Substitutions in a nanobody against a Breznakia endonuclease

The target was an endonuclease from unclassified Breznakia, or possibly one domain of it: MYYIYMIRCSDDSIYTGITNDIDKRMKEHYYKLKQAAKYTKTRDVVSLDALWTAENRSLASKLEYYLKKLSKQEKEVLIKDPLQLPCEEYEYQKDITLEKCLKKEA

The starting nanobody, numbered sequentially along its chain, was: QVQLQESGGGLVQAGGSLRLSCAASGSISSRSILGWYRQAPGKQRELVAVILSGSTAYADSVKGRFTISRDNAKNTVYLQMDSLRPEDTAVYYCNAKSIGGGYSEYWGQGTQVTVSS

Predicted complex (target, then binder):
């Protein structure tokens, strides 16, 4: 199972990525561990604004690619209405928050 | 497969209003991200407004002056532009993006808006 996520940073920017372990990845970004992206090493992570699951990495990479083509404003409207994506291949995860990811044991 | 055609551009005095329309030939899903972009001479194309379902977002430079809306029955997207400024002078483009079932992106050919001082 793979996750596709959009996180909000302290400069109000949105970073898009994929992972097979959302709890670990959120900790890497938030605490700026060595595995964190270059982008989030210089920006504080404020919230997990959207999260989807997909069966495999290929589907996750496909959605990540499309999301990275969107403008900031297009990402903002998608965050407000995330269930507008076709759901057959992707499932929106409304109950997983940054705070919950940071509190979970790896 | 989807063609977008803008209309409603023209010459207007500063402080005036225009309403742009974007008619689609073909079916645009209610799950599509619809938007208006603009490009002034010598500048990069920039997002102006976007609508997805009932949610909207705007560039900071147009907030409170421009309103995007959609008429699903007419397969048309509108941009109401009020309190126009010379800085709003640009070619305005309609855009549709769909990310479900594969990425699709469509652009209109543009309509000129000129705001005189």
């Amino acid at each position: 199972m793979y996750y596709i996520y959009m996180i909000r940073c302290s400069d109000d920017s949105i970073y898009t990525g994929i992972t097979n372990d959302i709890d670990k990845r959120m900790k890497e970004h938030y605490y700026k561990l060595k595995q964190a992206a270059k982008y989030t090493k210089t920006r504080d992570v404020v919230s997990l604004d959207a999260l989807w699951t997909a069966e495999n990495r290929s589907l996750a990479s496909k959605l990540e690619y499309y999301l990275k083509k969107l403008s900031k404003q297009e990402k903002e409207v998608l965050i407000k209405d995330p269930l507008q994506l076709p759901c057959e291949e992707y499932e929106y995860q409304k109950d997983i928050t940054l705070e919950k990811c940071l509190k979970k044991e790896a | 497969q989807v063609q977008l055609q803008e209309s409603g551009g023209g010459l207007v005095q500063a402080g005036g209003s225009l309403r742009l329309s974007c008619a689609a030939s073909g079916s645009i899903s209610s799950r599509s991200i619809l938007g208006w972009y603009r490009q002034a001479p010598g500048k990069q194309r920039e997002l102006v407004a976007v609508i997805l379902s009932g949610s909207t977002a705007y560039a900071d430079s147009v907030k409170g002056r421009f309103t995007i809306s959609r008429d699903n029955a007419k397969n048309t997207v509108y941009l109401q532009m009020d309190s126009l400024r010379p800085e709003d002078t640009a070619v305005y483009y309609c855009n549709a993006k769909s990310i479900g079932g594969g990425y699709s992106e469509y652009w209109g050919q543009g309509t000129q808006v000129t705001v005189s001082s």

All structures and binding outcomes here were predicted by computer, and none was measured.

Variant 1. We began with Tyr103 to Thr in the binder's CDR3. The tyrosine had packed against target Tyr66 and Lys69, with a backbone hydrogen bond to Tyr66. The predicted affinity trailed that of the starting design, our template. Threonine kept only the packing on Tyr66, probably being too short to replace the ring.

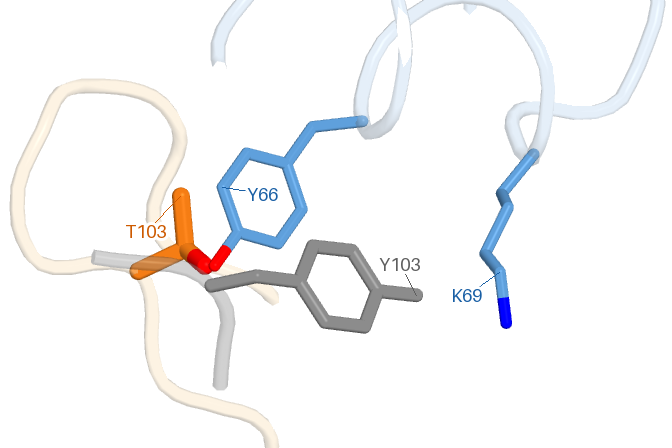
Tyr103 to Thr beside target Tyr66 and Lys69, with the old side chain gray, the new one orange and target residues blue. Throughout, dashed lines are the polar contacts of just the one model drawn; the text follows the consensus of the predictions, so the two can differ.

Variant 2. Next came Ile99 to Met, also in CDR3, where isoleucine had touched target Tyr66 and Leu85. With this substitution, the binder was predicted to track the template closely. Methionine traded Leu85 for target Lys62, Leu63, Pro86, Cys87 and Tyr90, but binder Tyr103 lost its backbone hydrogen bond, perhaps offsetting the wider reach.

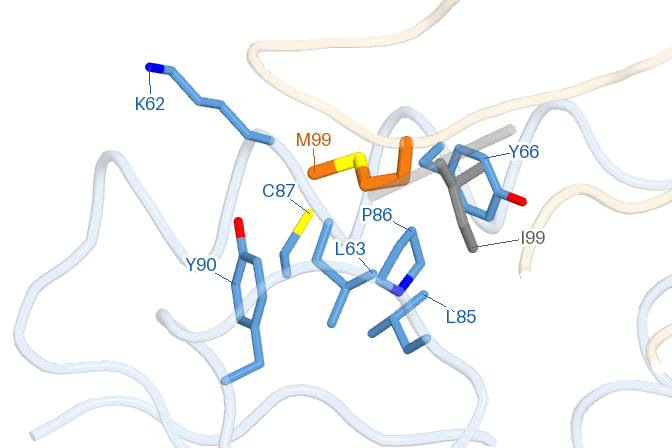
Ile99 to Met among target Lys62, Leu63, Tyr66, Leu85 and Tyr90.

Variant 3. Ile99 to His put a polar ring in place of that same isoleucine. Binding was expected to stay level with the template. Histidine met target Leu63, Tyr66, Pro86 and Tyr90, and the same hydrogen bond disappeared. The site apparently had room for quite different shapes.

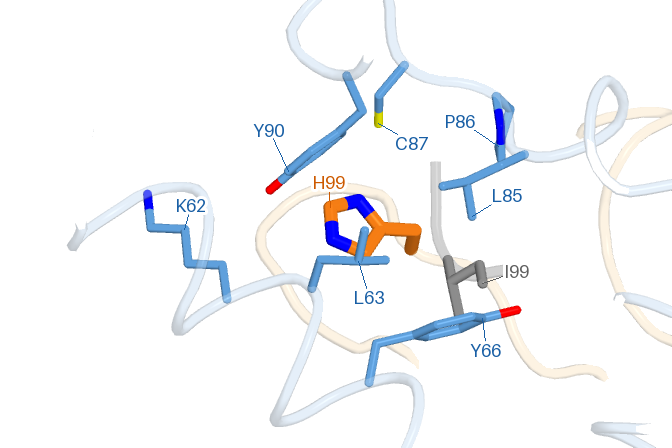
Ile99 to His near target Leu63, Tyr66, Pro86 and Tyr90.

Variant 4. In CDR2 came Leu52 to Asn. The leucine had rested on target Val77, Leu78 and Gln84. Judged against the template, the substitution diminished predicted binding. Asparagine held only Val77, the pose shifted, and binder Ser55 left target Val77 and Lys80. A polar amide likely suited this hydrophobic patch poorly.

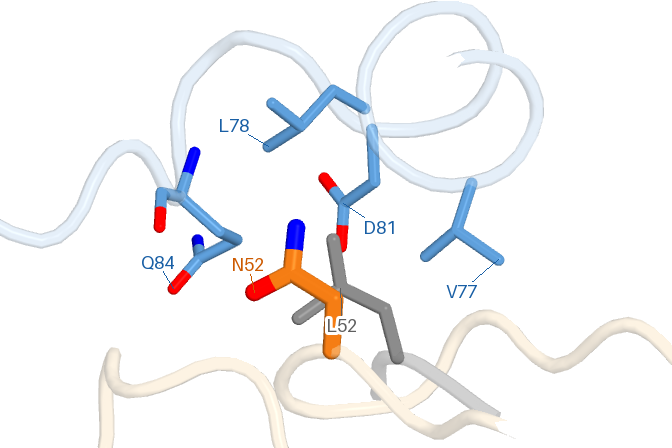
Leu52 to Asn beside target Val77, Leu78 and Gln84.

Variant 5. This one combined Gly54 to Lys and Ala57 to Gln in CDR2 with Ile99 to Phe and Gly100 to Ser in CDR3. Ala57 had touched target Gln73, and Ile99 target Tyr66 and Leu85; the glycines had made little or no contact. The computed affinity exceeded the template's, so this became the new template. Gln57 added target Glu76 and Val77, and Phe99 added target Lys62, Leu63, Cys87 and Tyr90, while Lys54 and Ser100 found no steady partner. Broader packing may have helped, but no single substitution could take the credit.

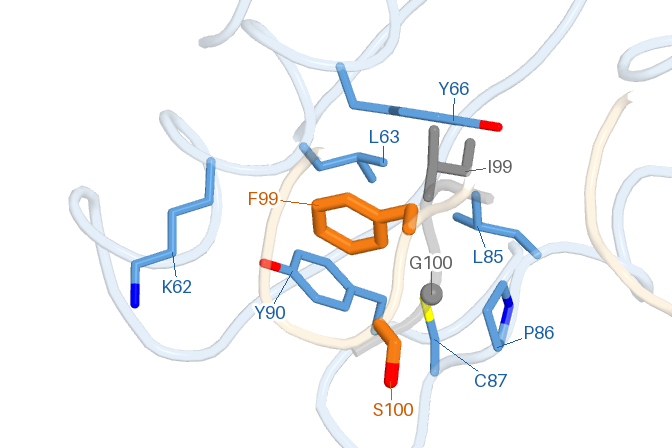
Ile99 to Phe and Gly100 to Ser near target Leu63, Tyr66, Pro86 and Tyr90.

Variant 6. Here Ile33 to Gln in CDR1 came with Ser55 to Arg, Gly101 to Trp and Tyr103 to Glu. On the target, Ile33 had touched Leu70 and Glu74, Ser55 had met Val77 and Lys80, Gly101 had grazed Lys62, and Tyr103 had covered Tyr65, Tyr66 and Lys69. With these included, the binder was predicted to underperform the template badly. No reliable pose emerged. Lost hydrophobic packing or added bulk might have been responsible, but the causes could not be separated.

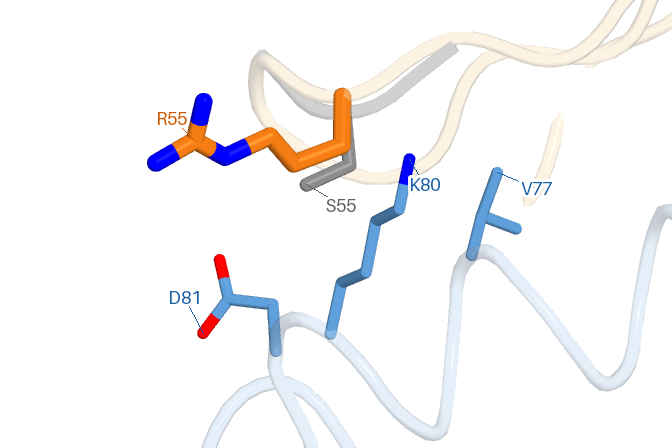
Ser55 to Arg, overlaid on the template's pose, near target Val77, Lys80 and Asp81.

Variant 7. Leu52 to Val shortened the binder side chain lying on target Val77, Leu78 and Gln84. Binding was expected to fall sharply relative to the template. Valine touched the same residues, although binder Phe99 lost target Leu85. The contacts hardly explained so large a drop; perhaps valine filled the space less snugly.

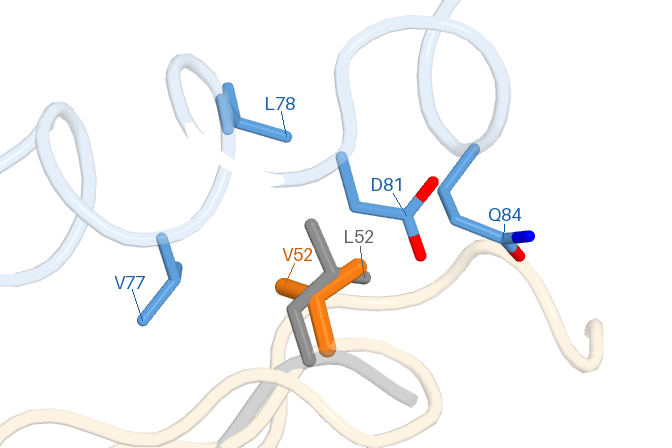
Leu52 to Val against target Val77, Leu78 and Gln84.

Variant 8. Thr56 to Val removed a hydroxyl from a CDR2 residue that had only brushed target Val77 and Lys80. Against the template, it conferred essentially no change in predicted binding. Valine still skimmed Val77, and binder Ser53 gained a hydrogen bond to target Asp81. The threonine hydroxyl seemed dispensable.

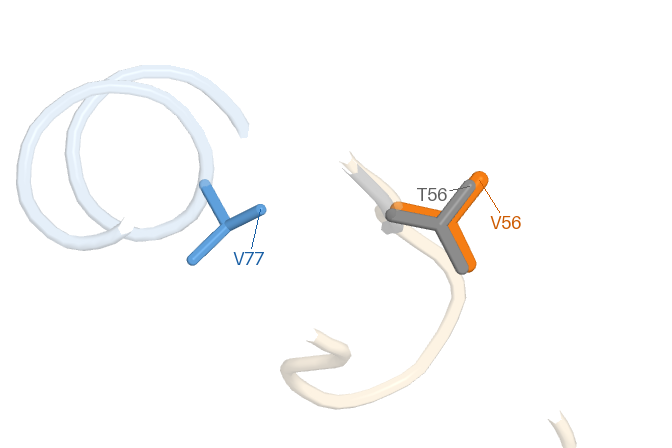
Thr56 to Val next to target Val77.

Variant 9. Ser53 to Thr added a methyl group in CDR2, where serine had touched target Gln84. The modelled affinity roughly equalled the template's. Threonine kept Gln84 and hydrogen-bonded to target Asp81. That bond may have brought little because it merely replaced bonds to water.

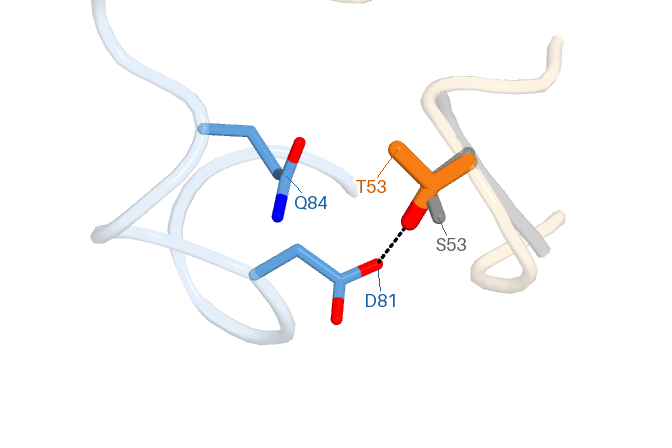
Ser53 to Thr beside target Asp81 and Gln84.

Variant 10. Phe99 to Leu removed the binder ring that had lain among target Lys62, Leu63, Tyr66, Leu85, Cys87 and Tyr90. With leucine there, the binder was predicted to underperform the template. Lys62 and Leu85 dropped out of reach, suggesting that the larger, flatter phenylalanine fitted this site better.

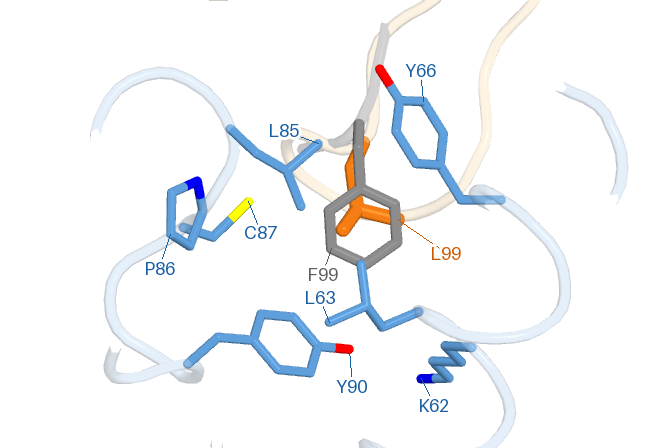
Phe99 to Leu among target Lys62, Leu63, Tyr66, Leu85 and Tyr90.

Variant 11. Ser53 to Gly removed the binder side chain that had met target Gln84. Binding was expected to increase relative to the template, and the substitution was carried forward. Glycine only grazed target Asp81 and Gln84, so new contacts were not the explanation. Its backbone freedom may have let CDR2 settle more comfortably.

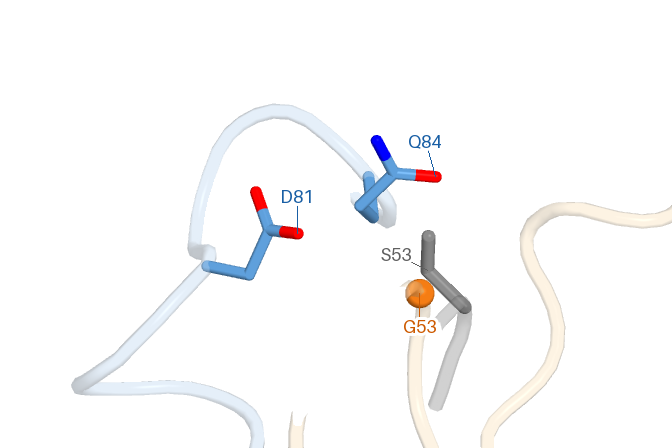
Ser53 to Gly near target Asp81 and Gln84.

Variant 12. Val50 to Ile enlarged a CDR2 residue seated on target Gln73, Glu74 and Val77. Judged against the template, it weakened predicted binding. Isoleucine kept those partners, but binder Leu47 lost Glu74, Gln57 lost Gln73, and Phe99 lost target Leu85. The extra carbon may have wedged the surfaces apart.

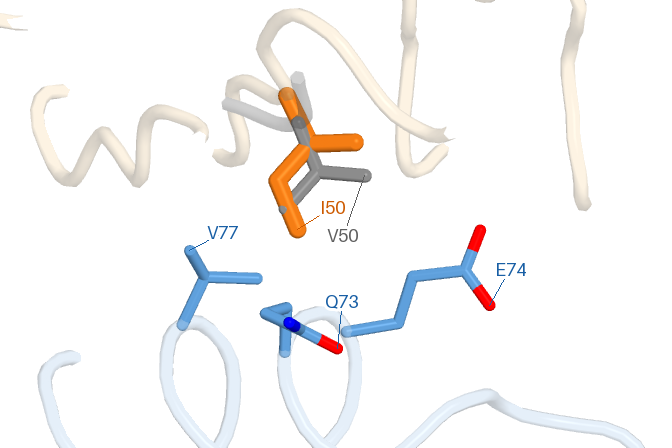
Val50 to Ile against target Gln73, Glu74 and Val77.

Variant 13. Gly101 to Lys put a positive charge in CDR3, where glycine had just skimmed target Lys62 and Cys87. The computed affinity about matched the template's, and the substitution was not kept. Lysine made no lasting contact and probably faced solvent.

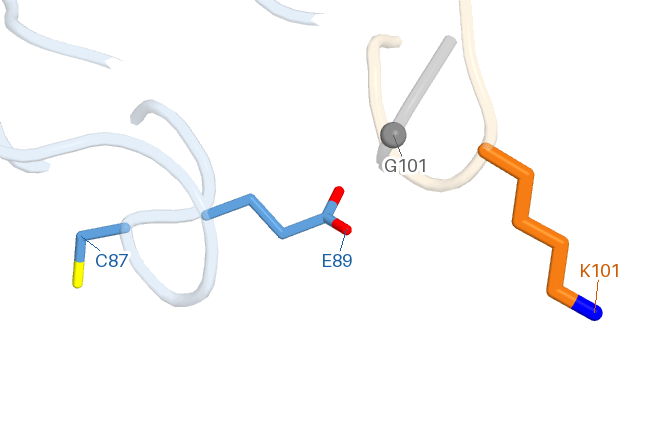
Gly101 to Lys with target Cys87 and Glu89.

Variant 14. Thr56 to Val returned, now in a binder carrying Gly53, where the threonine had lightly touched target Val77. With valine included, the binder was predicted to outbind the template, and it took the template's place. Valine still only brushed Val77, so the contacts did not explain the gain. The contrast with variant 8 suggested that the effect depended on binder position 53, perhaps through the loop's shape.

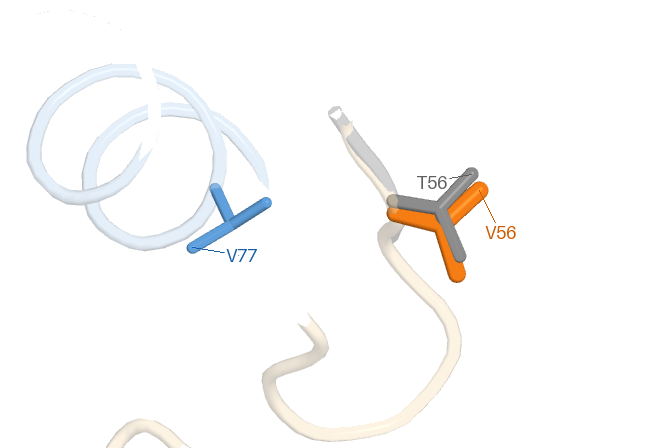
Thr56 to Val, in the Gly53 binder, next to target Val77.

Variant 15. Leu52 to Met offered a longer, more flexible side chain where leucine had packed on target Val77, Leu78 and Gln84. Binding was expected to drop steeply relative to the template. Methionine kept these and added target Asp81, but binder Lys97 lost its backbone hydrogen bond to target Tyr66 and its packing on target Leu70. Taken with asparagine and valine, this suggested that the site needed leucine's shape as well as its hydrophobicity.

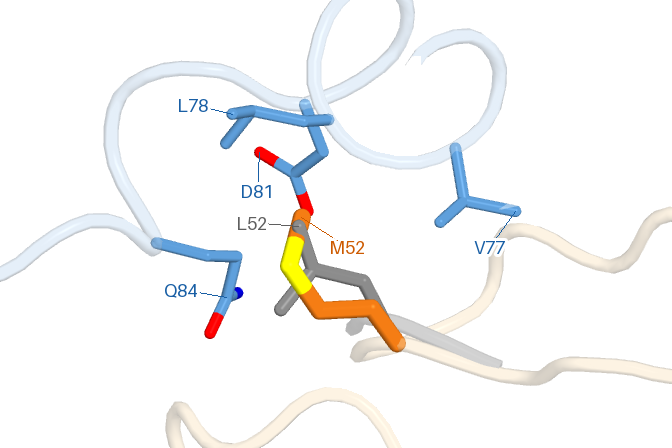
Leu52 to Met among target Val77, Leu78, Asp81 and Gln84.

Variant 16. Phe99 to Tyr added a hydroxyl to the binder ring packed against target Lys62, Leu63, Tyr66 and Tyr90. Compared with the template, it reduced predicted binding. Tyrosine kept those contacts and hydrogen-bonded to Tyr90, but the bond may not have repaid the cost of fitting a hydroxyl there.

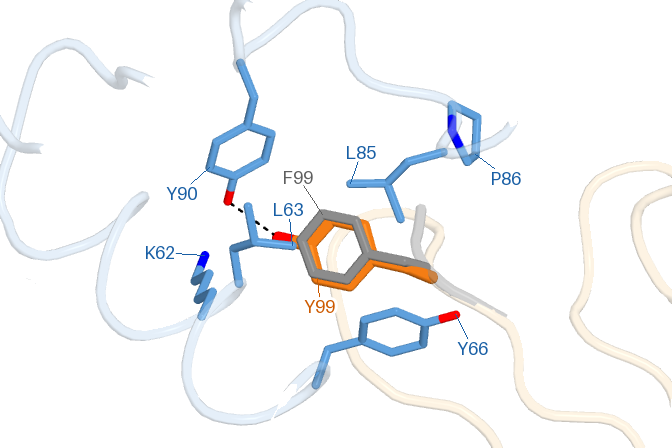
Phe99 to Tyr among target Lys62, Leu63, Tyr66 and Tyr90.

The best design was variant 14, carrying Gly53, Lys54, Val56, Gln57, Phe99 and Ser100. It had a confidently modelled interface and was predicted to bind far better than the start: QVQLQESGGGLVQAGGSLRLSCAASGSISSRSILGWYRQAPGKQRELVAVILGKSVQYADSVKGRFTISRDNAKNTVYLQMDSLRPEDTAVYYCNAKSFSGGYSEYWGQGTQVTVSS

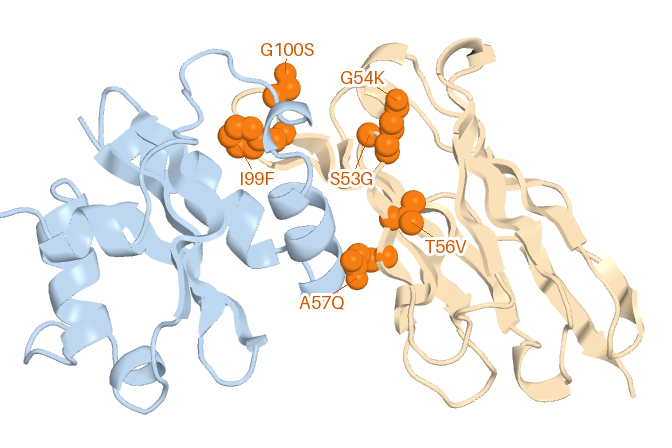
The final complex, with the target pale blue, the binder pale orange and side chains that differ from the start as orange spheres.

So what did this target want? The predictions favored close-fitting hydrophobic side chains in CDR2: leucine at 52 on target Val77, Leu78 and Gln84, and valine at 50 on target Gln73, Glu74 and Val77. In CDR3 they favored aromatic rings: phenylalanine at 99 among target Lys62, Leu63, Tyr66 and Tyr90, and tyrosine at 103 along target Tyr65, Tyr66 and Lys69. Glycine at binder position 53 helped, as did valine at 56 once that glycine was present.

Target Glu74 was held by a hydrogen bond from binder framework Tyr37 and a salt bridge from binder Lys97, with binder Ile33 and Leu47 packed alongside, while binder Ser55 and Gln57 lay against target Val77. None of these binder residues was varied alone, so their individual worth remained unknown.

The predictions argued against replacing binder Leu52, enlarging Val50, shrinking Tyr103, or trading Phe99 for leucine or tyrosine. Extra hydrogen bonds from positions 53 and 99 brought no predicted gain, and fit appeared to matter more than simply touching more of the target.